# Side-chain substitutions in a minibinder against the thioesterase FadM

The starting design was a helical minibinder of 70 residues, modelled with its first two helices lying against the long-chain acyl-CoA thioesterase FadM. Binding was never measured, and all structures and outcomes described here are computational predictions.

Target sequence: MDPRTHHQHQIIVRAEDIDELEHVNNTVYLRYIEDVVVAHAARVGMGFPVLKALGVIPVVYQHVIRYHRPAVLGDRLEVSTQITAFKGFRASRHNEVRRVADHALLVECDTDWVWIDAVRGRPKAVPLAIQEAFGVMGLEAPPKT

Starting binder sequence: DEEENFREALQELVDMYRKLKEKIKEGGGEDPNVIIKYEYVKNSLKTLARILKEKGYTEMLEEAEKVLSQ

In silico complex, binder last:
Amino acid sequence: MDPRTHHQHQIIVRAEDIDELEHVNNTVYLRYIEDVVVAHAARVGMGFPVLKALGVIPVVYQHVIRYHRPAVLGDRLEVSTQITAFKGFRASRHNEVRRVADHALLVECDTDWVWIDAVRGRPKAVPLAIQEAFGVMGLEAPPKT
Amino acid sequence: DEEENFREALQELVDMYRKLKEKIKEGGGEDPNVIIKYEYVKNSLKTLARILKEKGYTEMLEEAEKVLSQ
Repeated sequence: MDPRTHHQHQIIVRAEDIDELEHVNNTVYLRYIEDVVVAHAARVGMGFPVLKALGVIPVVYQHVIRYHRPAVLGDRLEVSTQITAFKGFRASRHNEVRRVADHALLVECDTDWVWIDAVRGRPKAVPLAIQEAFGVMGLEAPPKT
Repeated sequence: DEEENFREALQELVDMYRKLKEKIKEGGGEDPNVIIKYEYVKNSLKTLARILKEKGYTEMLEEAEKVLSQ
């Protein structure tokens, strides 16, 4: 697998992430995932200012998220994102949140993205430079499911 | 409009790059998060420079290259 298609980093669960049940709030996991996706883009040289200058904006079309086990205060988590499909104006990612201590899969999320024209707001095929930076030239179209 | 969009992107990235470089000089280089952000901003600025070159925006390209060489 081309290393340009994948990114991961570790975080520590903070008190502000915790709800009244003493677990990470379910909506916070999407923030963890968004952060690793932003870091991925920046690492490959496609930070948001570059994308906007190239005239495209990635927009989430759909998240399918599954919560297997909760994270708690002080947990060290590995948050990862893998581009699984990329064609035209569509992309898909498989994202995971795992606890480092026991390798438990806490949350998994499949995200479908649509690239849109930054000015007109309509779907736009992404420039080749962006595809090359993410190493997606050989990937298949997003699955039908 | 295209040139203006590139100028805005250049200014934003140069500002971020300079701030992070300054933080590193002041001892912030002990923070791995500062170093990582610096490298990521640097990568985006390099990408923008390549695009500026391909599109013939010579003055902006020279500015980007000067900042990266410092």

On binder helix 1, A9, E12 and L13 gathered around target P49, while F6 rested on target A53. On helix 2, Y40 lay across target A39, A42 and R43, and I51 met target L54. Between them, binder N43, S44 and T47 formed hydrogen bonds to the target backbone at R43, G47 and G45, respectively. T47 also packed against target G45 and M46.

## N43W

N43W amounted to a large downgrade in predicted binding. The asparagine on binder helix 2 had bonded to the backbone of target R43, and with tryptophan in its place the binder could not be positioned reliably. A bulky indole probably could not reproduce the close approach of a small amide. The starting design remained the running best.

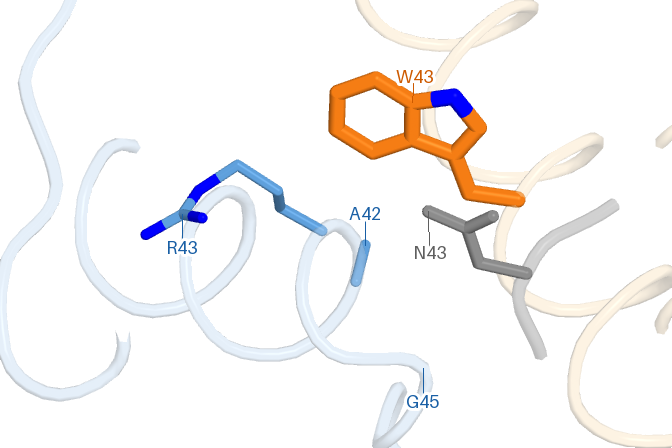
Binder substitution N43W beside target A42, R43 and G45, with the old side chain in gray, the new one in orange and target residues in blue. These views use one predicted model apiece and draw its polar contacts as dashes; only those that persist from model to model count as bonds in the text.

## A9F

When A9F was introduced, the predicted complex was far weaker, and the substitution was discarded. Binder A9 had set its methyl group against target P49, whereas the variant had no dependable binding position. The helix may have passed too close to the proline to admit a phenyl ring.

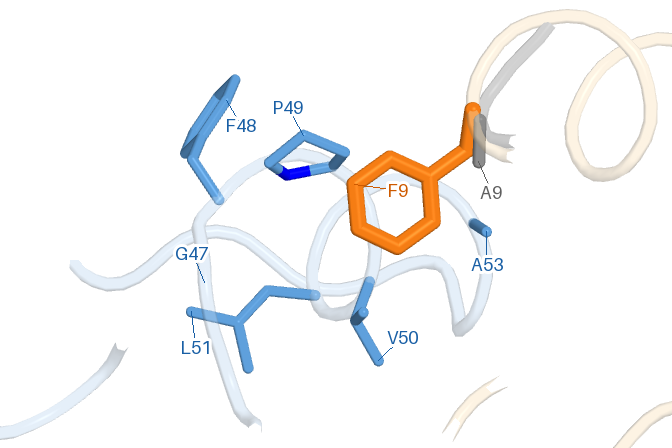
A9F laid onto the earlier design's pose, near target P49, V50 and A53.

## S44G

For this binder, S44G was predicted to help binding. The serine's hydrogen bond to the backbone of target G47 disappeared, and the glycine only grazed target G45 and V50. These contacts do not explain the gain, although removing the side chain may have eased crowding against the target backbone. This variant became the running best.

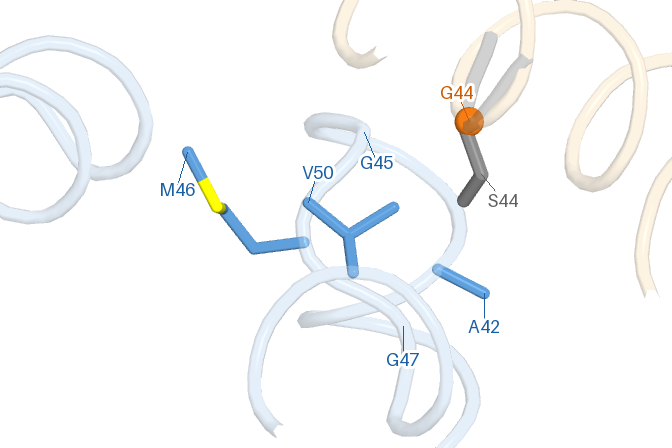
S44G with target G45, G47 and V50.

## N5W/Y40Q/I51L

With N5W/Y40Q/I51L, the binder was predicted to hold the target far less tightly. Previously, binder N5 had brushed target K52 and A53, Y40 had covered target A39, A42 and R43, and I51 had met target L54. No reliable arrangement emerged for the variant, which was dropped. Loss of the broad tyrosine ring is a plausible cause, but it was not tested alone.

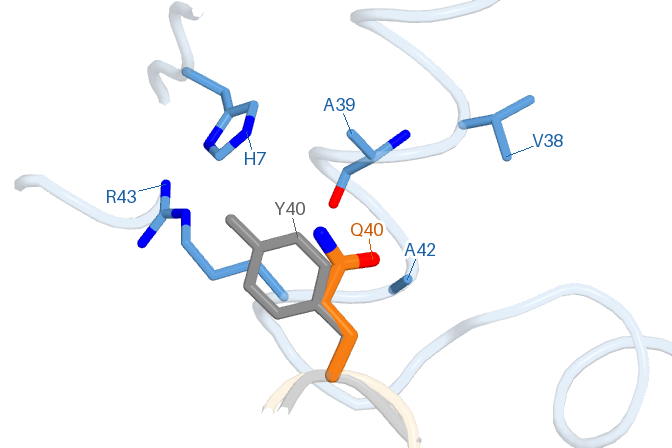
Y40Q superimposed on the earlier design's pose, beside target A39, A42 and R43.

## A9T/E12D/I51F

A9T/E12D/I51F represented a severe setback for modelled binding and was not kept. Binder A9 and E12 had both touched target P49, and I51 had touched target L54, but the variant's placement was too uncertain to assign contacts. Branching at position 9, a shorter reach at 12 or added bulk at 51 could each have contributed.

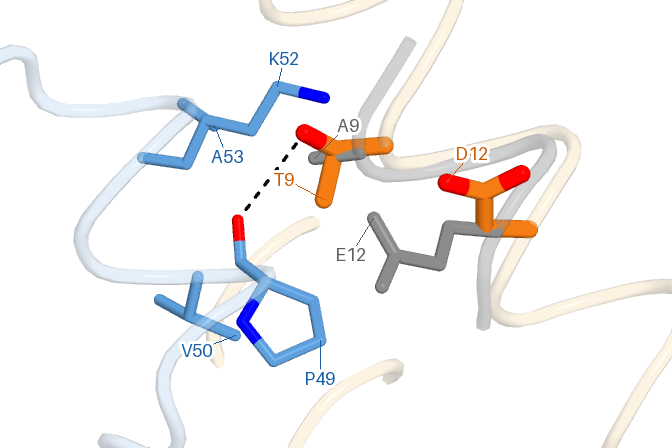
A9T and E12D near target P49, K52 and A53.

## L13F

Once L13F was introduced, the computed complex was much weaker, so the leucine stayed. It had packed against target P49, and the phenylalanine variant found no convincing fit. Since both residues are hydrophobic, the result suggests that size and shape mattered here.

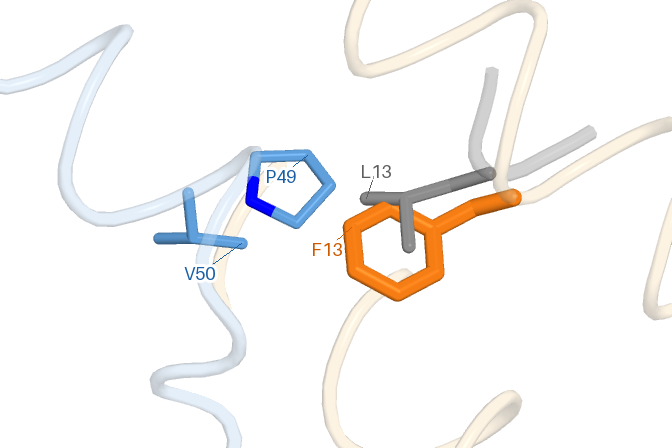
L13F next to target P49 and V50.

## T47L

For this binder, T47L was roughly neutral for predicted binding. Leucine gave up the threonine's hydrogen bond to the backbone of target G45 but packed against target G45, M46, A129, I130 and A133. Elsewhere, binder N5 settled onto target A53, and binder E54 met target P127 and bonded to the backbone of target L128. The added contacts may simply have offset the lost bond. The running best kept its threonine.

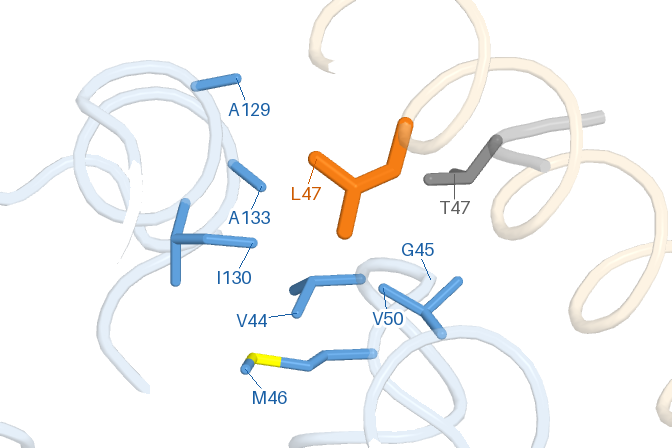
T47L among target G45, M46, A129, I130 and A133.

## A9V

With A9V, the modelled binder appeared to bind less tightly, and alanine was retained. Valine touched target K52 and A53 in addition to P49, so wider contact did not mean a better fit. Together with A9F, this suggested that position 9 had room only for a small side chain.

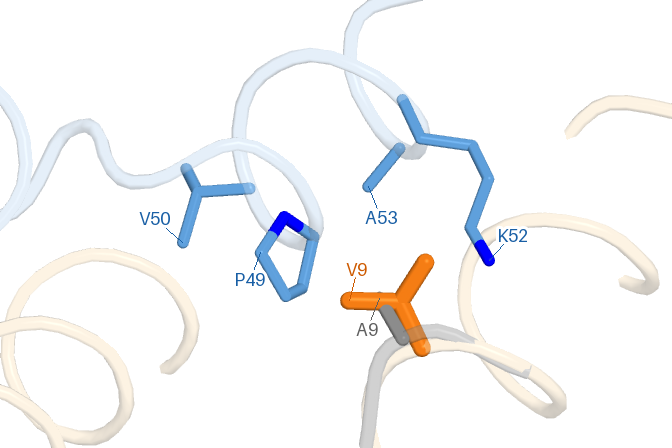
A9V facing target P49, K52 and A53.

## N5R

N5R counted as an upgrade to predicted binding. Where the asparagine on helix 1 had only skimmed target K52 and A53, arginine lay against A53 and formed a hydrogen bond to its backbone. Its length probably let it reach the end of this target helix, where carbonyl groups tend to be exposed. N5R joined S44G in the running best.

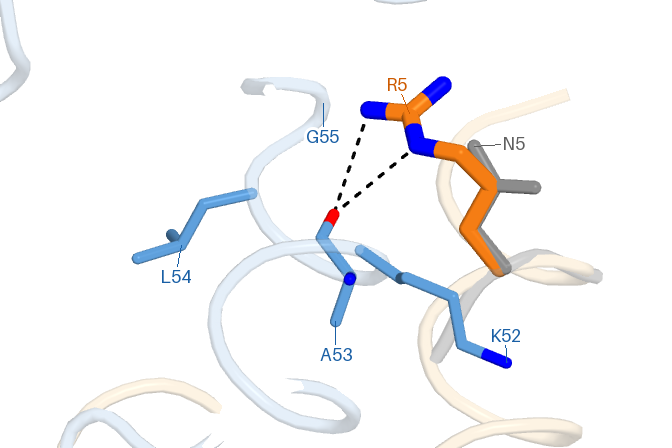
N5R alongside target K52, A53, L54 and G55.

## G44Y

When G44Y was introduced, the predicted complex was weaker, and glycine was kept. In place of glycine's faint contacts, tyrosine pressed on target A42, G45, G47, P49 and V50, and binder F6 gained target L54. However, binder A9 left target P49, while target R43 lost both its packing with binder Y40 and its backbone bond to binder N43. The ring seems to have wedged the binder away from its established contacts.

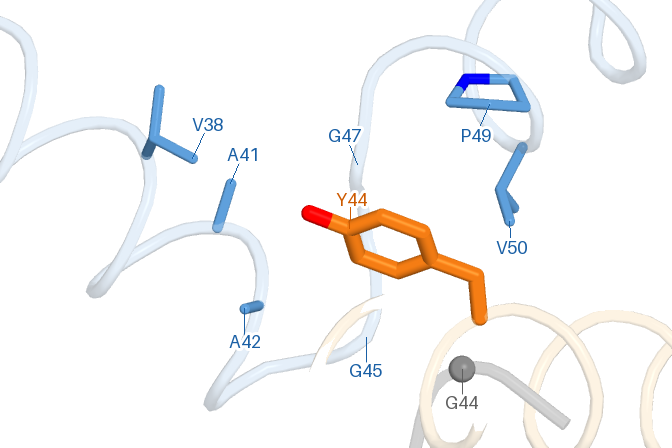
G44Y amid target A42, G45, G47, P49 and V50.

## R5Q/F6V/N43L

For this binder, R5Q/F6V/N43L greatly hindered computed binding and was set aside. Glutamine lost the arginine's hold on target A53 and only brushed target A118 and V119, although binder V6 still met A53. Binder L43 lay on target G45, without the asparagine's bond to target R43. Binder T47 also lost its hydrogen bond to target G45 and its packing against G45 and M46. The loss of backbone bonds probably mattered, though no single substitution could be blamed.

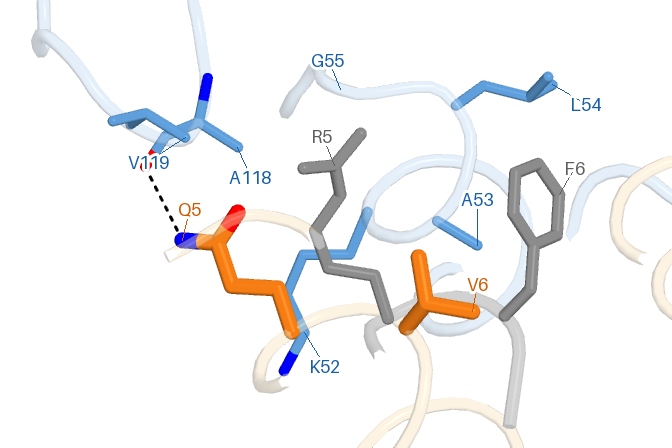
R5Q and F6V with target K52, A53, A118 and V119.

## A9F/Y40E/T47K

With A9F/Y40E/T47K, the binder was expected to bind far more weakly, and the running best stood. The replaced residues had contacted target P49, the patch around target A42, and target G45 and M46, respectively. The variant could not be placed with confidence. A9F had already been very damaging alone, so little could be inferred about the two new charges.

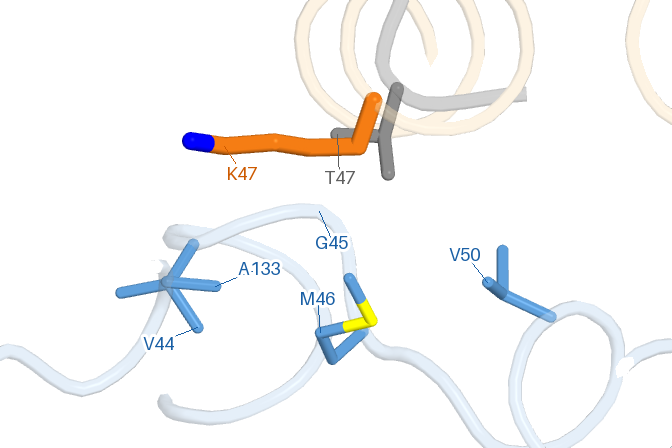
T47K near target G45, M46 and A133.

## Y40D/N43G/I51W

Y40D/N43G/I51W was a large downgrade to modelled binding and was not carried forward. Aspartate kept target A42 but lacked the tyrosine's reach to target A39 and R43. Glycine made no lasting contact in place of the asparagine's backbone bond, while tryptophan retained target L54 and added target A129. Losses at binder positions 40 and 43 could explain the result, but a penalty from the tryptophan could not be excluded.

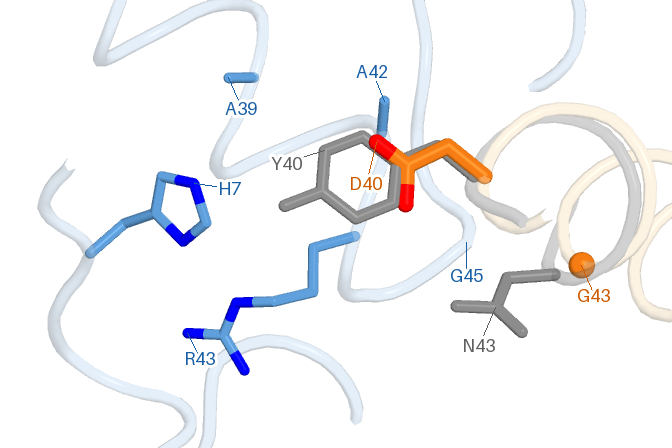
Y40D and N43G opposite target A39, A42 and R43.

## R5I/E12L/I51G

When R5I/E12L/I51G was introduced, the predicted complex was far weaker, and the variant was rejected. In the running best, binder R5 bonded to the backbone of target A53, E12 touched target P49 and formed a salt bridge with target K52, and I51 covered target L54. The variant had no trustworthy binding position. Its new side chains could supply neither polar interaction, and glycine offered little to pack with, so several losses may have combined.

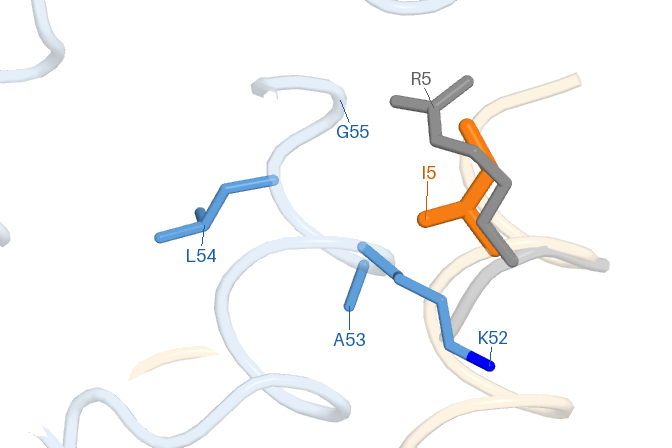
R5I overlaid on the earlier design's pose, by target K52, A53 and L54.

## F6L

For this binder, F6L was predicted to hinder binding, and phenylalanine stayed. Leucine scarcely reached target A53, on which the ring had rested, and binder A9 lost contact with target P49. The larger aromatic side chain may have helped to seat this part of helix 1.

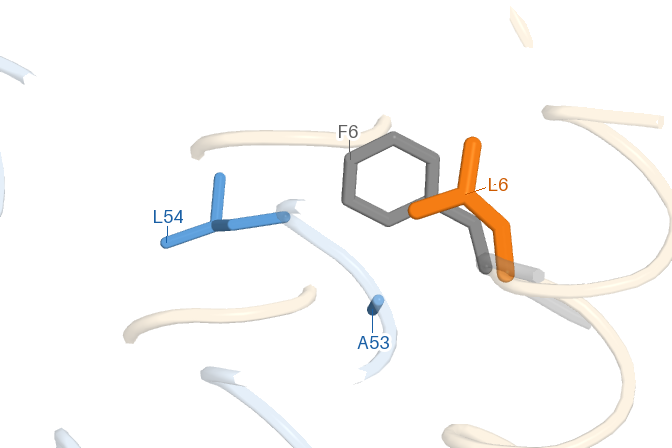
F6L beside target A53 and L54.

## R50V

With R50V, the modelled binder appeared to bind about as tightly as before. The arginine on helix 2 had only glanced off target A129, and valine made no persistent contact, consistent with a position at the rim of the interface. The substitution was not adopted.

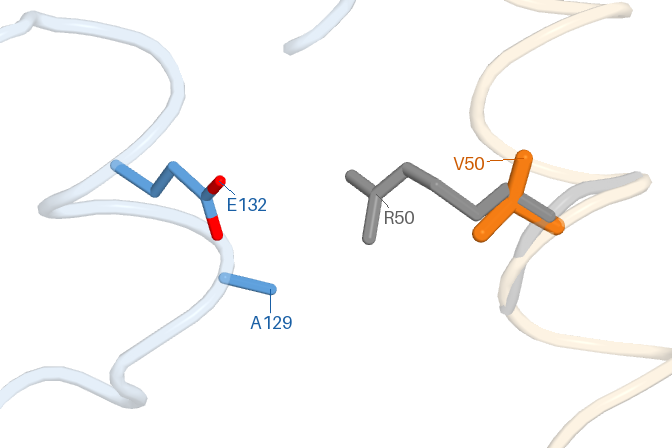
R50V with target A129 and E132.

## K42R/I51L/L61Y

K42R/I51L/L61Y was an upgrade to predicted binding and became the running best. Binder L51 packed against target L54 as isoleucine had, while binder positions 42, on helix 2, and 61, on helix 3, made no sustained target contact before or after. The contacts therefore left the gain unexplained, and none of the three substitutions could be credited alone.

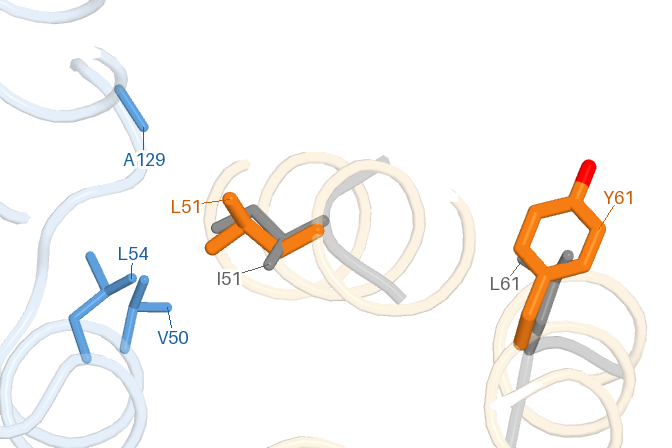
I51L and L61Y, shown with target V50, L54 and A129.

## The design carrying N5R/K42R/S44G/I51L/L61Y

The best design overall combined these five substitutions. It was predicted to bind far better than the starting design, with a confidently modelled interface in which binder R5 bonded to the backbone of both target K52 and A53.

Final binder sequence: DEEERFREALQELVDMYRKLKEKIKEGGGEDPNVIIKYEYVRNGLKTLARLLKEKGYTEMYEEAEKVLSQ

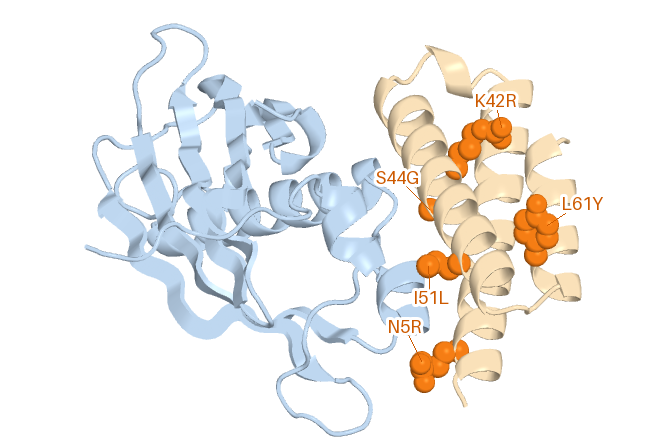
The whole final complex, with the target in pale blue, the binder in pale orange and side chains that differ from the start as orange spheres.

Against FadM, the predictions favored close packing combined with hydrogen bonds to the target backbone. On binder helix 1, this meant a long donor such as arginine at position 5 and phenylalanine at 6, both on target A53, with a small A9, an aliphatic L13 and E12 around target P49. On helix 2, they favored the compact amide of N43 at the backbone of target R43 and glycine at 44. Position 47 accepted either a hydrogen-bonding threonine or a more widely packing leucine.

An aromatic Y40 over target A39, A42 and R43 and an aliphatic residue at 51 against target L54 completed the interface, although these positions, like 12, were varied only in combination. The predictions argued against added bulk at binder positions 9, 13, 43 and 44, even where it created new contacts.